Biochemist: How does an antibody grip a helical surface crowded with glutamates, whose carboxylates need new partners when they lose water? That is the problem at this site on a bacterial DUF2200 domain-containing protein.

The target is: MHRLFTMSFATIYPLYVQKVERKGHTREELNEVLEWLTGFDEAALERHIAAGTTVQELFEDAQLNPNASLITGVICGIRVEEIEDPLMQKIRYMDKLVDELARGKKMTSILRAA

The starting antibody Fv is: VH: QVQLQESGPGLVKPSETLSLTCTVSGFSVYFSSFHWVRQAPGKGLEWLGVINSSGKANYNTPFTSRLTISVDTSKNQFSLKLSSVTAADTAVYYCARQRGSYLKHWGQGTLVTVSS VL: EIVLTQSPDFQSVTPKEKVTITCRASQSVDDSLHWYQQKPDQSPKLLIKHVIFSISGIPSRFSGSGSGTDFTLTINSLEAEDAATYYCQQYSGGYLTFGQGTKLEIK

Backbone model:
């Protein structure tokens, strides 16, 4: 079991906030991206952070956006579309979108549409 | 469900300080940025400023010398103080909660009249 | 400082017609451009986010388009309840700006 699967989302979320804020983006923009990917509303996202939900449990509760499969490219040295483990792929989808926001990609490009 | 409610005096004398409070229910002020927006009678929307979840505020340039926005997380409230008011400050004042880069949730607004 | 200029300021419109409102930014706002509807004595209501994305519960007759500095809100078949003032909004660099508003009235 990969170490990331049992990590608390409450541990990861502040790192994401720091990453996007250093590049001049807001926590609200980050939350919009996370909600798009996971299908959570704002209250559900806040509850998962407060509850110390593991990343595995987070994605078990999520209704992944049907356009998540349109997410492609490299994150952490790996092409996300080529990841075989479904849970690892979902985690790297999340990492990829957060990286795109931090790099200043347009929201209309980040929030994939068919 | 997120609700915002503005409260404060409806009448303020010229040269005094306008003070308003926005009470937030259904969501914590700790997790969001909150804005004040006003609208003079018959006029458009005017952004006053924002306070983020860490307590840092940004103010619209014309108001930087007169405006203070603050947050009280223990009461789930944020506040506006606008000093040295004139008749030009008569408006409906809205509080609003930011989602993404837009204002999703708005209070109903409160009219503040500046009159001697 | 980014200025948003809407056109027209006022338009008298007939139900079932297509209505187009424009918003021009003084410099690029990328796709951080949003549209609001405000009916008399009510708070503004978000219609369209990020230029093109519809908000849940908003009728499909409302659509947005544009990029960079030039943006458009379209009401494809106007209904009487759409009589309102419409605002565009940007948020960049920690500063938020509204357009001056476009008032639609029913003929």
């Amino acid at each position: 079991m990969h170490r990331l699967f049992t990590m608390s989302f409450a541990t990861i979320y502040p790192l994401y906030v720091q990453k996007v804020e250093r590049k001049g983006h807001t926590r609200e923009e980050l939350n919009e991206v996370l909600e798009w990917l996971t299908g959570f509303d704002e209250a559900a996202l806040e509850r998962h952070i407060a509850a110390g939900t593991t990343v595995q449990e987070l994605f078990e509760d999520a209704q992944l956006n049907p356009n998540a499969s349109l997410i492609t490219g490299v994150i952490c040295g790996i092409r996300v579309e080529e990841i075989e483990d479904p849970l690892m792929q979902k985690i790297r989808y999340m990492d990829k979108l957060v990286d795109e926001l931090a790099r200043g990609k347009k929201m209309t490009s980040i929030l994939r549409a068919a | 469900q997120v609700q915002l409610q503005e409260s404060g005096p409806g009448l303020v004398k010229p040269s005094e300080t306008l003070s308003l409070t926005c009470t937030v229910s259904g969501f914590s002020v700790y997790f969001s940025s909150f804005h004040w927006v006003r609208q003079a009678p018959g006029k458009g929307l005017e952004w006053l400023g924002v306070i983020n979840s860490s307590g840092k505020a940004n103010y619209n340039t014309p108001f930087t010398s007169r405006l203070t926005i603050s947050v009280d997380t223990s009461k789930n409230q944020f506040s506006l103080k606008l000093s040295s008011v004139t008749a030009a400050d008569t408006a409906v004042y809205y509080c609003a909660r930011q989602r993404g880069s837009y204002l999703k949730h708005w209070g109903q607004g409160t009219l503040v009249t500046v009159s001697s | 400082e980014i200025v948003l200029t809407q056109s027209p300021d006022f338009q008298s419109v007939t139900p079932k017609e297509k209505v187009t409102i424009t918003c021009r930014a003084s410099q690029s706002v990328d796709d951080s451009l949003h549209w609001y509807q405000q009916k008399p004595d009510q708070s503004p209501k978000l219609l369209i986010k990020h230029v093109i994305f519809s908000i849940s519960g908003i009728p499909s007759r409302f659509s947005g388009s544009g990029s960079g500095t030039d943006f458009t809100l379209t009401i494809n078949s106007l209904e009487a309840e759409d009589a309102a003032t419409y605002y565009c909004q940007q948020y960049s660099g920690g500063y938020l700006t509204f357009g001056q508003g476009t008032k639609l009235e029913i003929k």

Structural biologist: Charge, hydrogen bonding and shape can all contribute. Every structure and binding effect here is computed, not measured, and may be mistaken. Numbering runs sequentially along each chain, without an antibody scheme. Each candidate is built on and compared with the best so far, the working design.

Biochemist: What does light-chain p.Leu96Met do in CDR-L3?

Structural biologist: It scores about level with the start, which remains the working design. Neither leucine nor methionine makes lasting contact with the target.

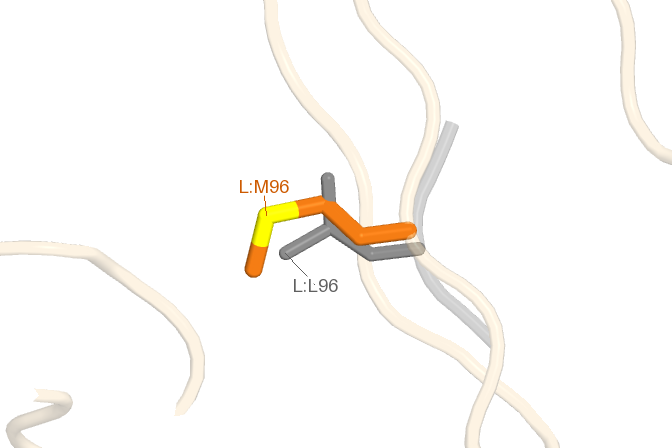
Light-chain p.Leu96Met, with the old side chain gray and the new one orange; target residues, blue in close-ups, are too distant to appear here. Throughout, dashed lines are the polar contacts of just the one model drawn; the description keeps to bonds found in a majority of the models.

Biochemist: And heavy-chain p.Ser101Pro, in CDR-H3?

Structural biologist: It is predicted to diminish binding. Serine has no consistent target partner, and proline only grazes target Glu29 and Glu32. Those contacts explain little, though proline may restrict the loop's backbone unfavorably.

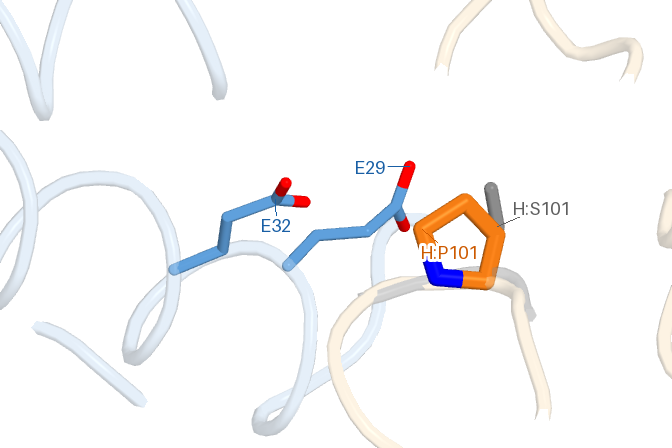
Heavy-chain p.Ser101Pro with target Glu29 and Glu32.

Biochemist: What about light-chain p.Asp31Tyr, in CDR-L1?

Structural biologist: It scores far below the working design. Aspartate lies against target Lys106, Met107 and Thr108, hydrogen bonding to the backbone of the latter two and to the threonine side chain. With tyrosine, the complex cannot be placed reliably. A bulky ring probably cannot replace a compact carboxylate accepting bonds from backbone amides.

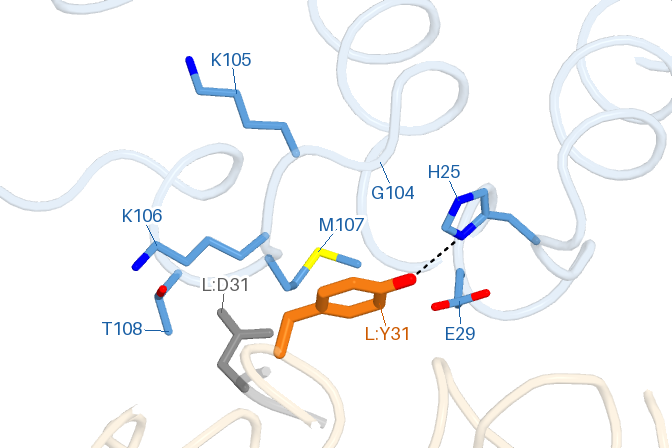
Light-chain p.Asp31Tyr with target residues including Lys106, Met107 and Thr108.

Biochemist: How does heavy-chain p.Ser53Glu/p.Gly100Arg fare, spanning CDR-H2 and CDR-H3?

Structural biologist: It is predicted to bind much more weakly, with no dependable binding geometry. Originally, the serine brushes target Arg27, and the glycine forms a backbone-to-backbone hydrogen bond with target Glu28. Arginine might crowd that close approach, or glutamate might be repelled by the acidic surface; this pair cannot separate the effects.

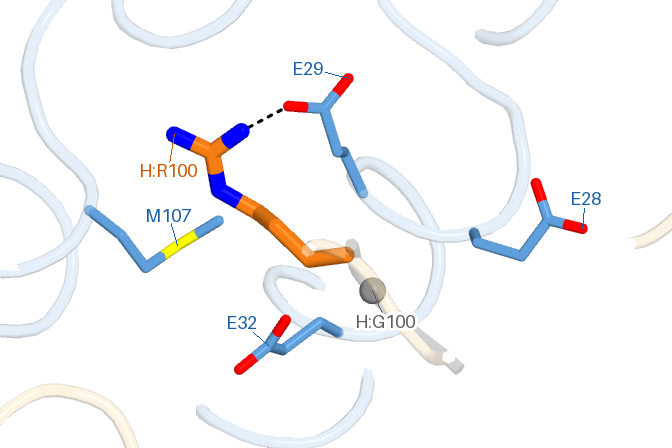
Heavy-chain p.Gly100Arg with target Glu28, Glu29, Glu32 and Met107.

Biochemist: Suppose we combine heavy-chain p.Ser101Ile/light-chain p.Asp31Glu?

Structural biologist: That candidate scores below the working design. Isoleucine gains contact with target Glu29. Glutamate still touches target Lys106 and bonds to the Thr108 side chain, but loses the Met107 packing and the backbone hydrogen bonds. Its extra methylene may misplace the carboxylate, although the isoleucine could also be responsible.

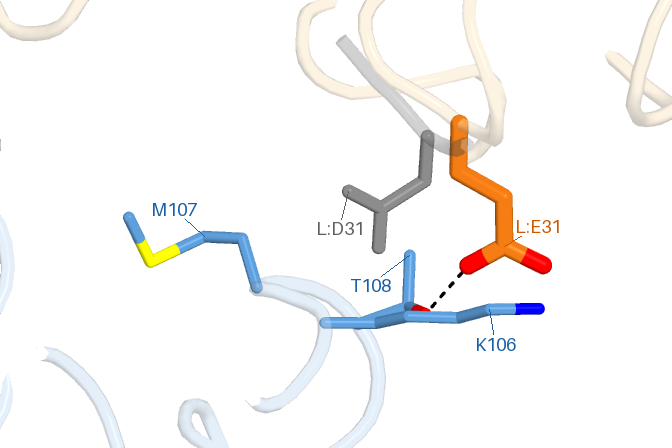
Light-chain p.Asp31Glu with target Lys106, Met107 and Thr108.

Biochemist: And heavy-chain p.Phe27Leu/light-chain p.His50Met, in CDR-H1 and CDR-L2?

Structural biologist: Together they are predicted to diminish binding sharply. Phenylalanine rests against target Glu42 and Glu46, while histidine hydrogen bonds to target Glu32 and touches Met107. The substituted antibody has no trustworthy placement. Leucine lacks the broad ring and methionine cannot donate that bond, so either loss could matter.

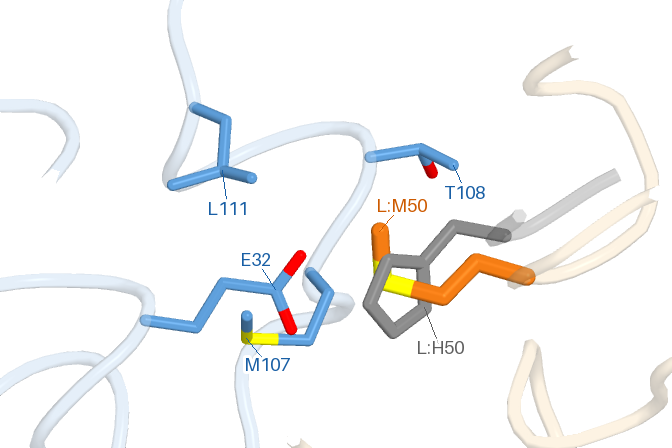
Light-chain p.His50Met with target Glu32, Met107, Thr108 and Leu111.

Biochemist: What happens with heavy-chain p.His105Arg, in CDR-H3?

Structural biologist: It is predicted to boost binding and joins the working design. Histidine scarcely reaches target Glu42, whereas arginine lies against it and forms a salt bridge. Greater reach and a dependable positive charge plausibly explain the gain. Heavy-chain Val2 also meets that glutamate, and the backbone of heavy-chain Ser28 gains a hydrogen bond to target Glu46.

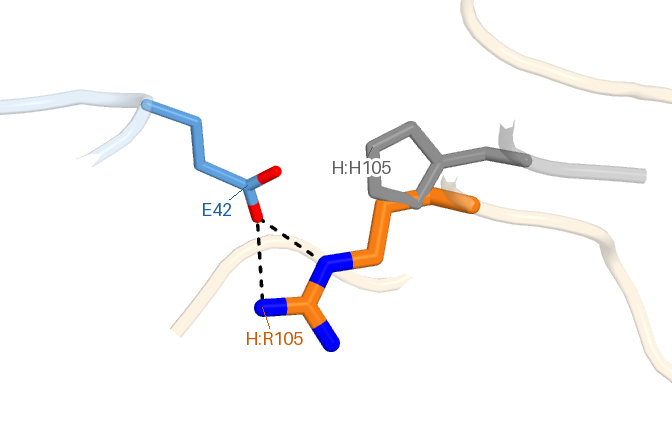
Heavy-chain p.His105Arg with target Glu42.

Biochemist: What about heavy-chain p.Phe27Glu/p.Gly100His?

Structural biologist: It scores far below the working design, and its new contacts are too uncertain to describe. Glutamate puts negative charge where the ring lies against target Glu42, Ala43 and Glu46. Histidine adds bulk at the backbone bond to target Glu28. Either could disrupt the fit.

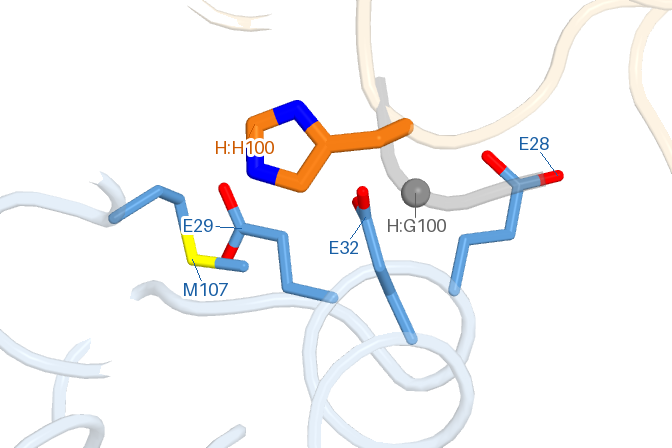
Heavy-chain p.Gly100His with target Glu28, Glu29, Glu32 and Met107.

Biochemist: How does light-chain p.Phe53Val fare, in CDR-L2?

Structural biologist: That candidate is predicted to bind more weakly. Phenylalanine covers target Thr108 and Leu111, while valine only skims Thr108. It seems too short to cover this more hydrophobic patch.

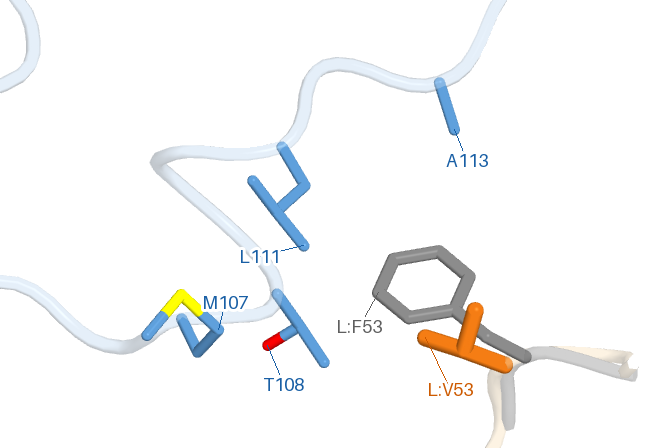
Light-chain p.Phe53Val with target Met107, Thr108, Leu111 and Ala113.

Biochemist: And heavy-chain p.Tyr30Asp, in CDR-H1?

Structural biologist: It scores above the working design and is carried forward. Tyrosine makes only glancing contact with target Arg27. Aspartate sits near the like charge of target Glu46, and heavy-chain Arg97 loses its salt bridge to target Glu42. Both changes look unfavorable, so the contacts do not explain the gain.

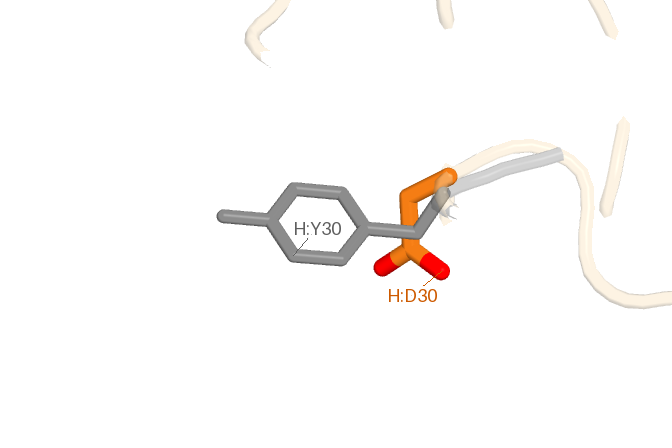
Heavy-chain p.Tyr30Asp, with no target residue near enough to be drawn.

Biochemist: What does heavy-chain p.Tyr102Lys do in CDR-H3?

Structural biologist: It is predicted to diminish binding greatly. Tyrosine both hydrogen bonds to target Glu32 and presses against it; lysine offers a salt bridge instead. Charge pairing apparently cannot replace the ring's packing, perhaps because a flexible, charged side chain is costly to immobilize and strip of water.

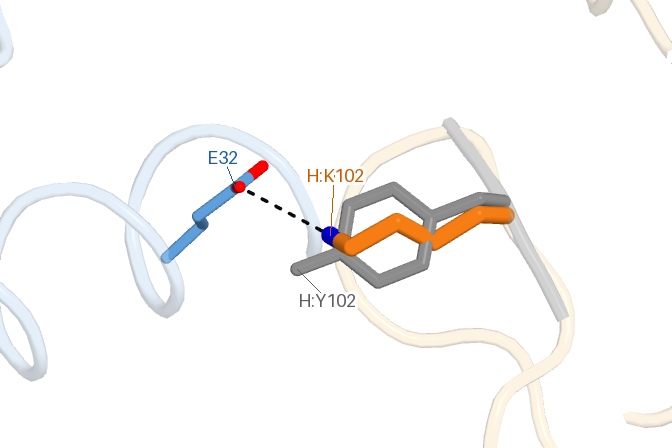
Heavy-chain p.Tyr102Lys with target Glu32.

Biochemist: What about heavy-chain p.Phe31Leu, in CDR-H1?

Structural biologist: It scores far below the working design. Phenylalanine contacts target Tyr13, Arg27, Leu45, Glu46 and Ile49, but leucine keeps only Arg27 and Glu46. Losing the hydrophobic partners is the likely cost. Heavy-chain Phe27 also leaves target Ala43, while heavy-chain Arg97 trades a bond to the backbone of target Glu42 for a salt bridge.

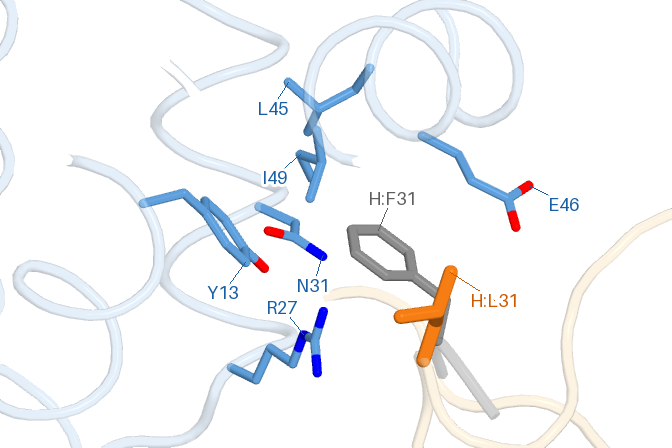
Heavy-chain p.Phe31Leu with target residues including Tyr13, Leu45, Glu46 and Ile49.

Biochemist: And heavy-chain p.Arg105Tyr?

Structural biologist: This candidate is predicted to bind more weakly, so arginine stays. Tyrosine gives up the salt bridge to target Glu42 and finds no stable partner. The contacts from heavy-chain Val2 and Ser28 that accompany arginine disappear too. Although heavy-chain Arg97 regains its bridge, the result suggests that a long cation suits this position in the working design.

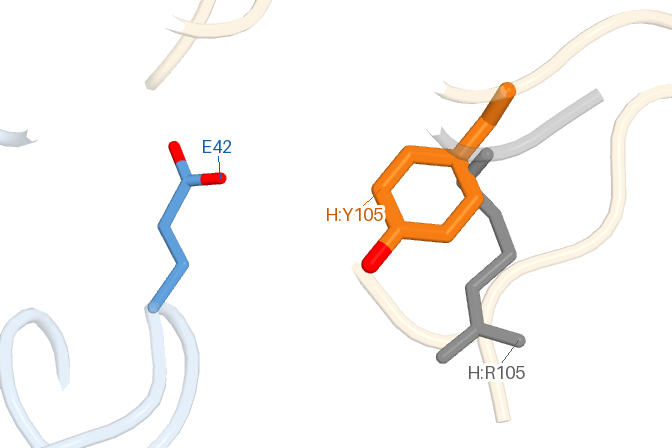
Heavy-chain p.Arg105Tyr with target Glu42.

Biochemist: What does heavy-chain p.Gly100His do alone?

Structural biologist: It scores far below the working design, with no reliable arrangement of the complex. This substitution is therefore damaging by itself. I infer that a large side chain obstructs the approach needed for the backbone bond to target Glu28.

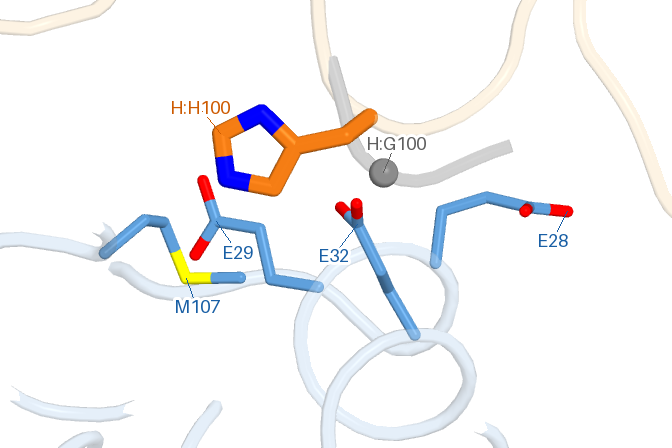
Heavy-chain p.Gly100His with target Glu28, Glu29, Glu32 and Met107.

Biochemist: How does heavy-chain p.Arg97Lys/p.Arg99Leu fare, in CDR-H3?

Structural biologist: It is predicted to bind more tightly and becomes the working design. At heavy-chain position 97, arginine touches target Glu42 and bonds to its backbone, whereas lysine forms a salt bridge with it. At heavy-chain position 99, leucine gives up bridges to target Glu35 and Glu42 but nestles against Asn31, Glu32 and Glu42.

Nearby, heavy-chain Arg105 loses its bridge to target Glu42, heavy-chain Val2 loses contact with it, and heavy-chain Phe31 exchanges target Leu45 for Glu42. Better packing and less crowding of positive charges may help, but neither substitution can take the credit alone.

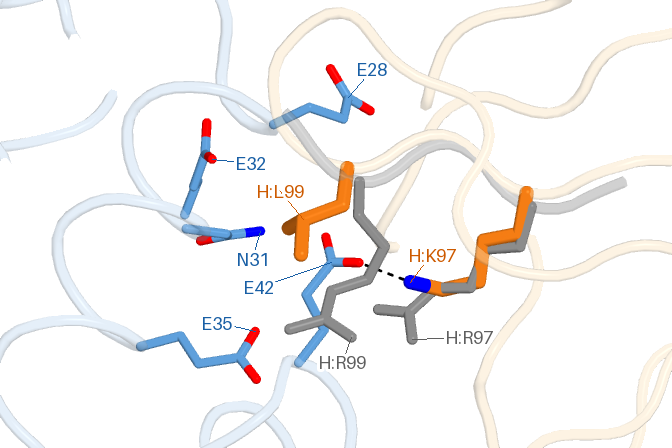
Heavy-chain p.Arg97Lys/p.Arg99Leu with target Glu28, Asn31, Glu32, Glu35 and Glu42.

Biochemist: And heavy-chain p.Gly100Ser?

Structural biologist: Predicted binding is essentially unchanged, so glycine stays. Serine preserves the backbone bond to target Glu28 and adds packing and a hydrogen bond with Glu32, without a net benefit. The position apparently needs a small residue, though not necessarily glycine.

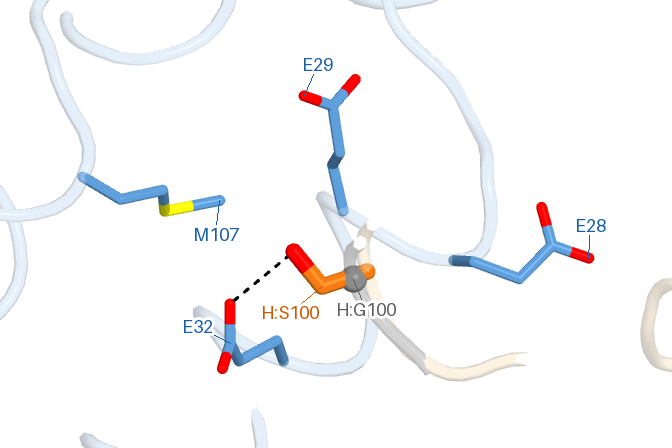
Heavy-chain p.Gly100Ser with target Glu28, Glu29, Glu32 and Met107.

Biochemist: Which design ranks highest overall?

Structural biologist: The one carrying heavy-chain p.Tyr30Asp/p.Arg97Lys/p.Arg99Leu/p.His105Arg, with the light chain unchanged. It scores far above the start, and its interface is modelled with confidence.

Its sequence is: VH: QVQLQESGPGLVKPSETLSLTCTVSGFSVDFSSFHWVRQAPGKGLEWLGVINSSGKANYNTPFTSRLTISVDTSKNQFSLKLSSVTAADTAVYYCAKQLGSYLKRWGQGTLVTVSS VL: EIVLTQSPDFQSVTPKEKVTITCRASQSVDDSLHWYQQKPDQSPKLLIKHVIFSISGIPSRFSGSGSGTDFTLTINSLEAEDAATYYCQQYSGGYLTFGQGTKLEIK

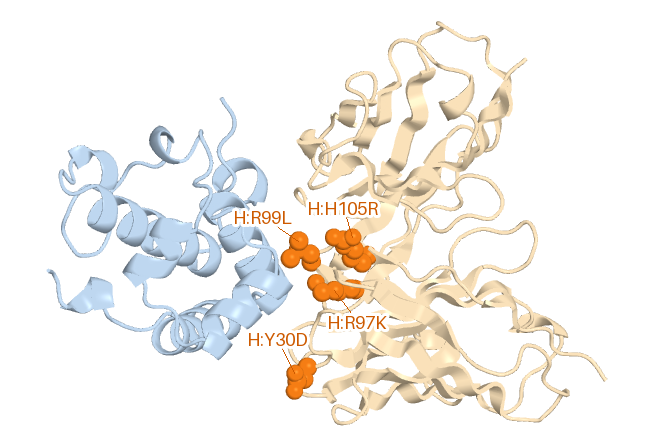
The final complex, with the target pale blue, the binder pale orange and side chains that differ from the start as orange spheres.

Biochemist: So what does this target want from a binder?

Structural biologist: The predictions favor meeting its glutamates with close packing and well-placed polar groups. Target Glu28 takes hydrogen bonds from heavy-chain Ser32, Ser33 and the backbone of a small residue at heavy-chain position 100. Target Glu32 pairs with heavy-chain Tyr102 and light-chain Lys49 and His50. Around target Glu42, the favored combination is heavy-chain Lys97 and Leu99, with Phe27 and Arg105 retained. Heavy-chain Asp30 is preferred to tyrosine for unclear reasons.

They also favor aromatic rings at heavy-chain position 31 and light-chain position 53 for the hydrophobic patches, and a short carboxylate at light-chain position 31 for the target backbone. They argue against shrinking those rings, enlarging that aspartate, or putting bulk at heavy-chain position 100 or proline at 101. Even on this acidic surface, they disfavor trading the well-packed heavy-chain Tyr102 for a lysine salt bridge.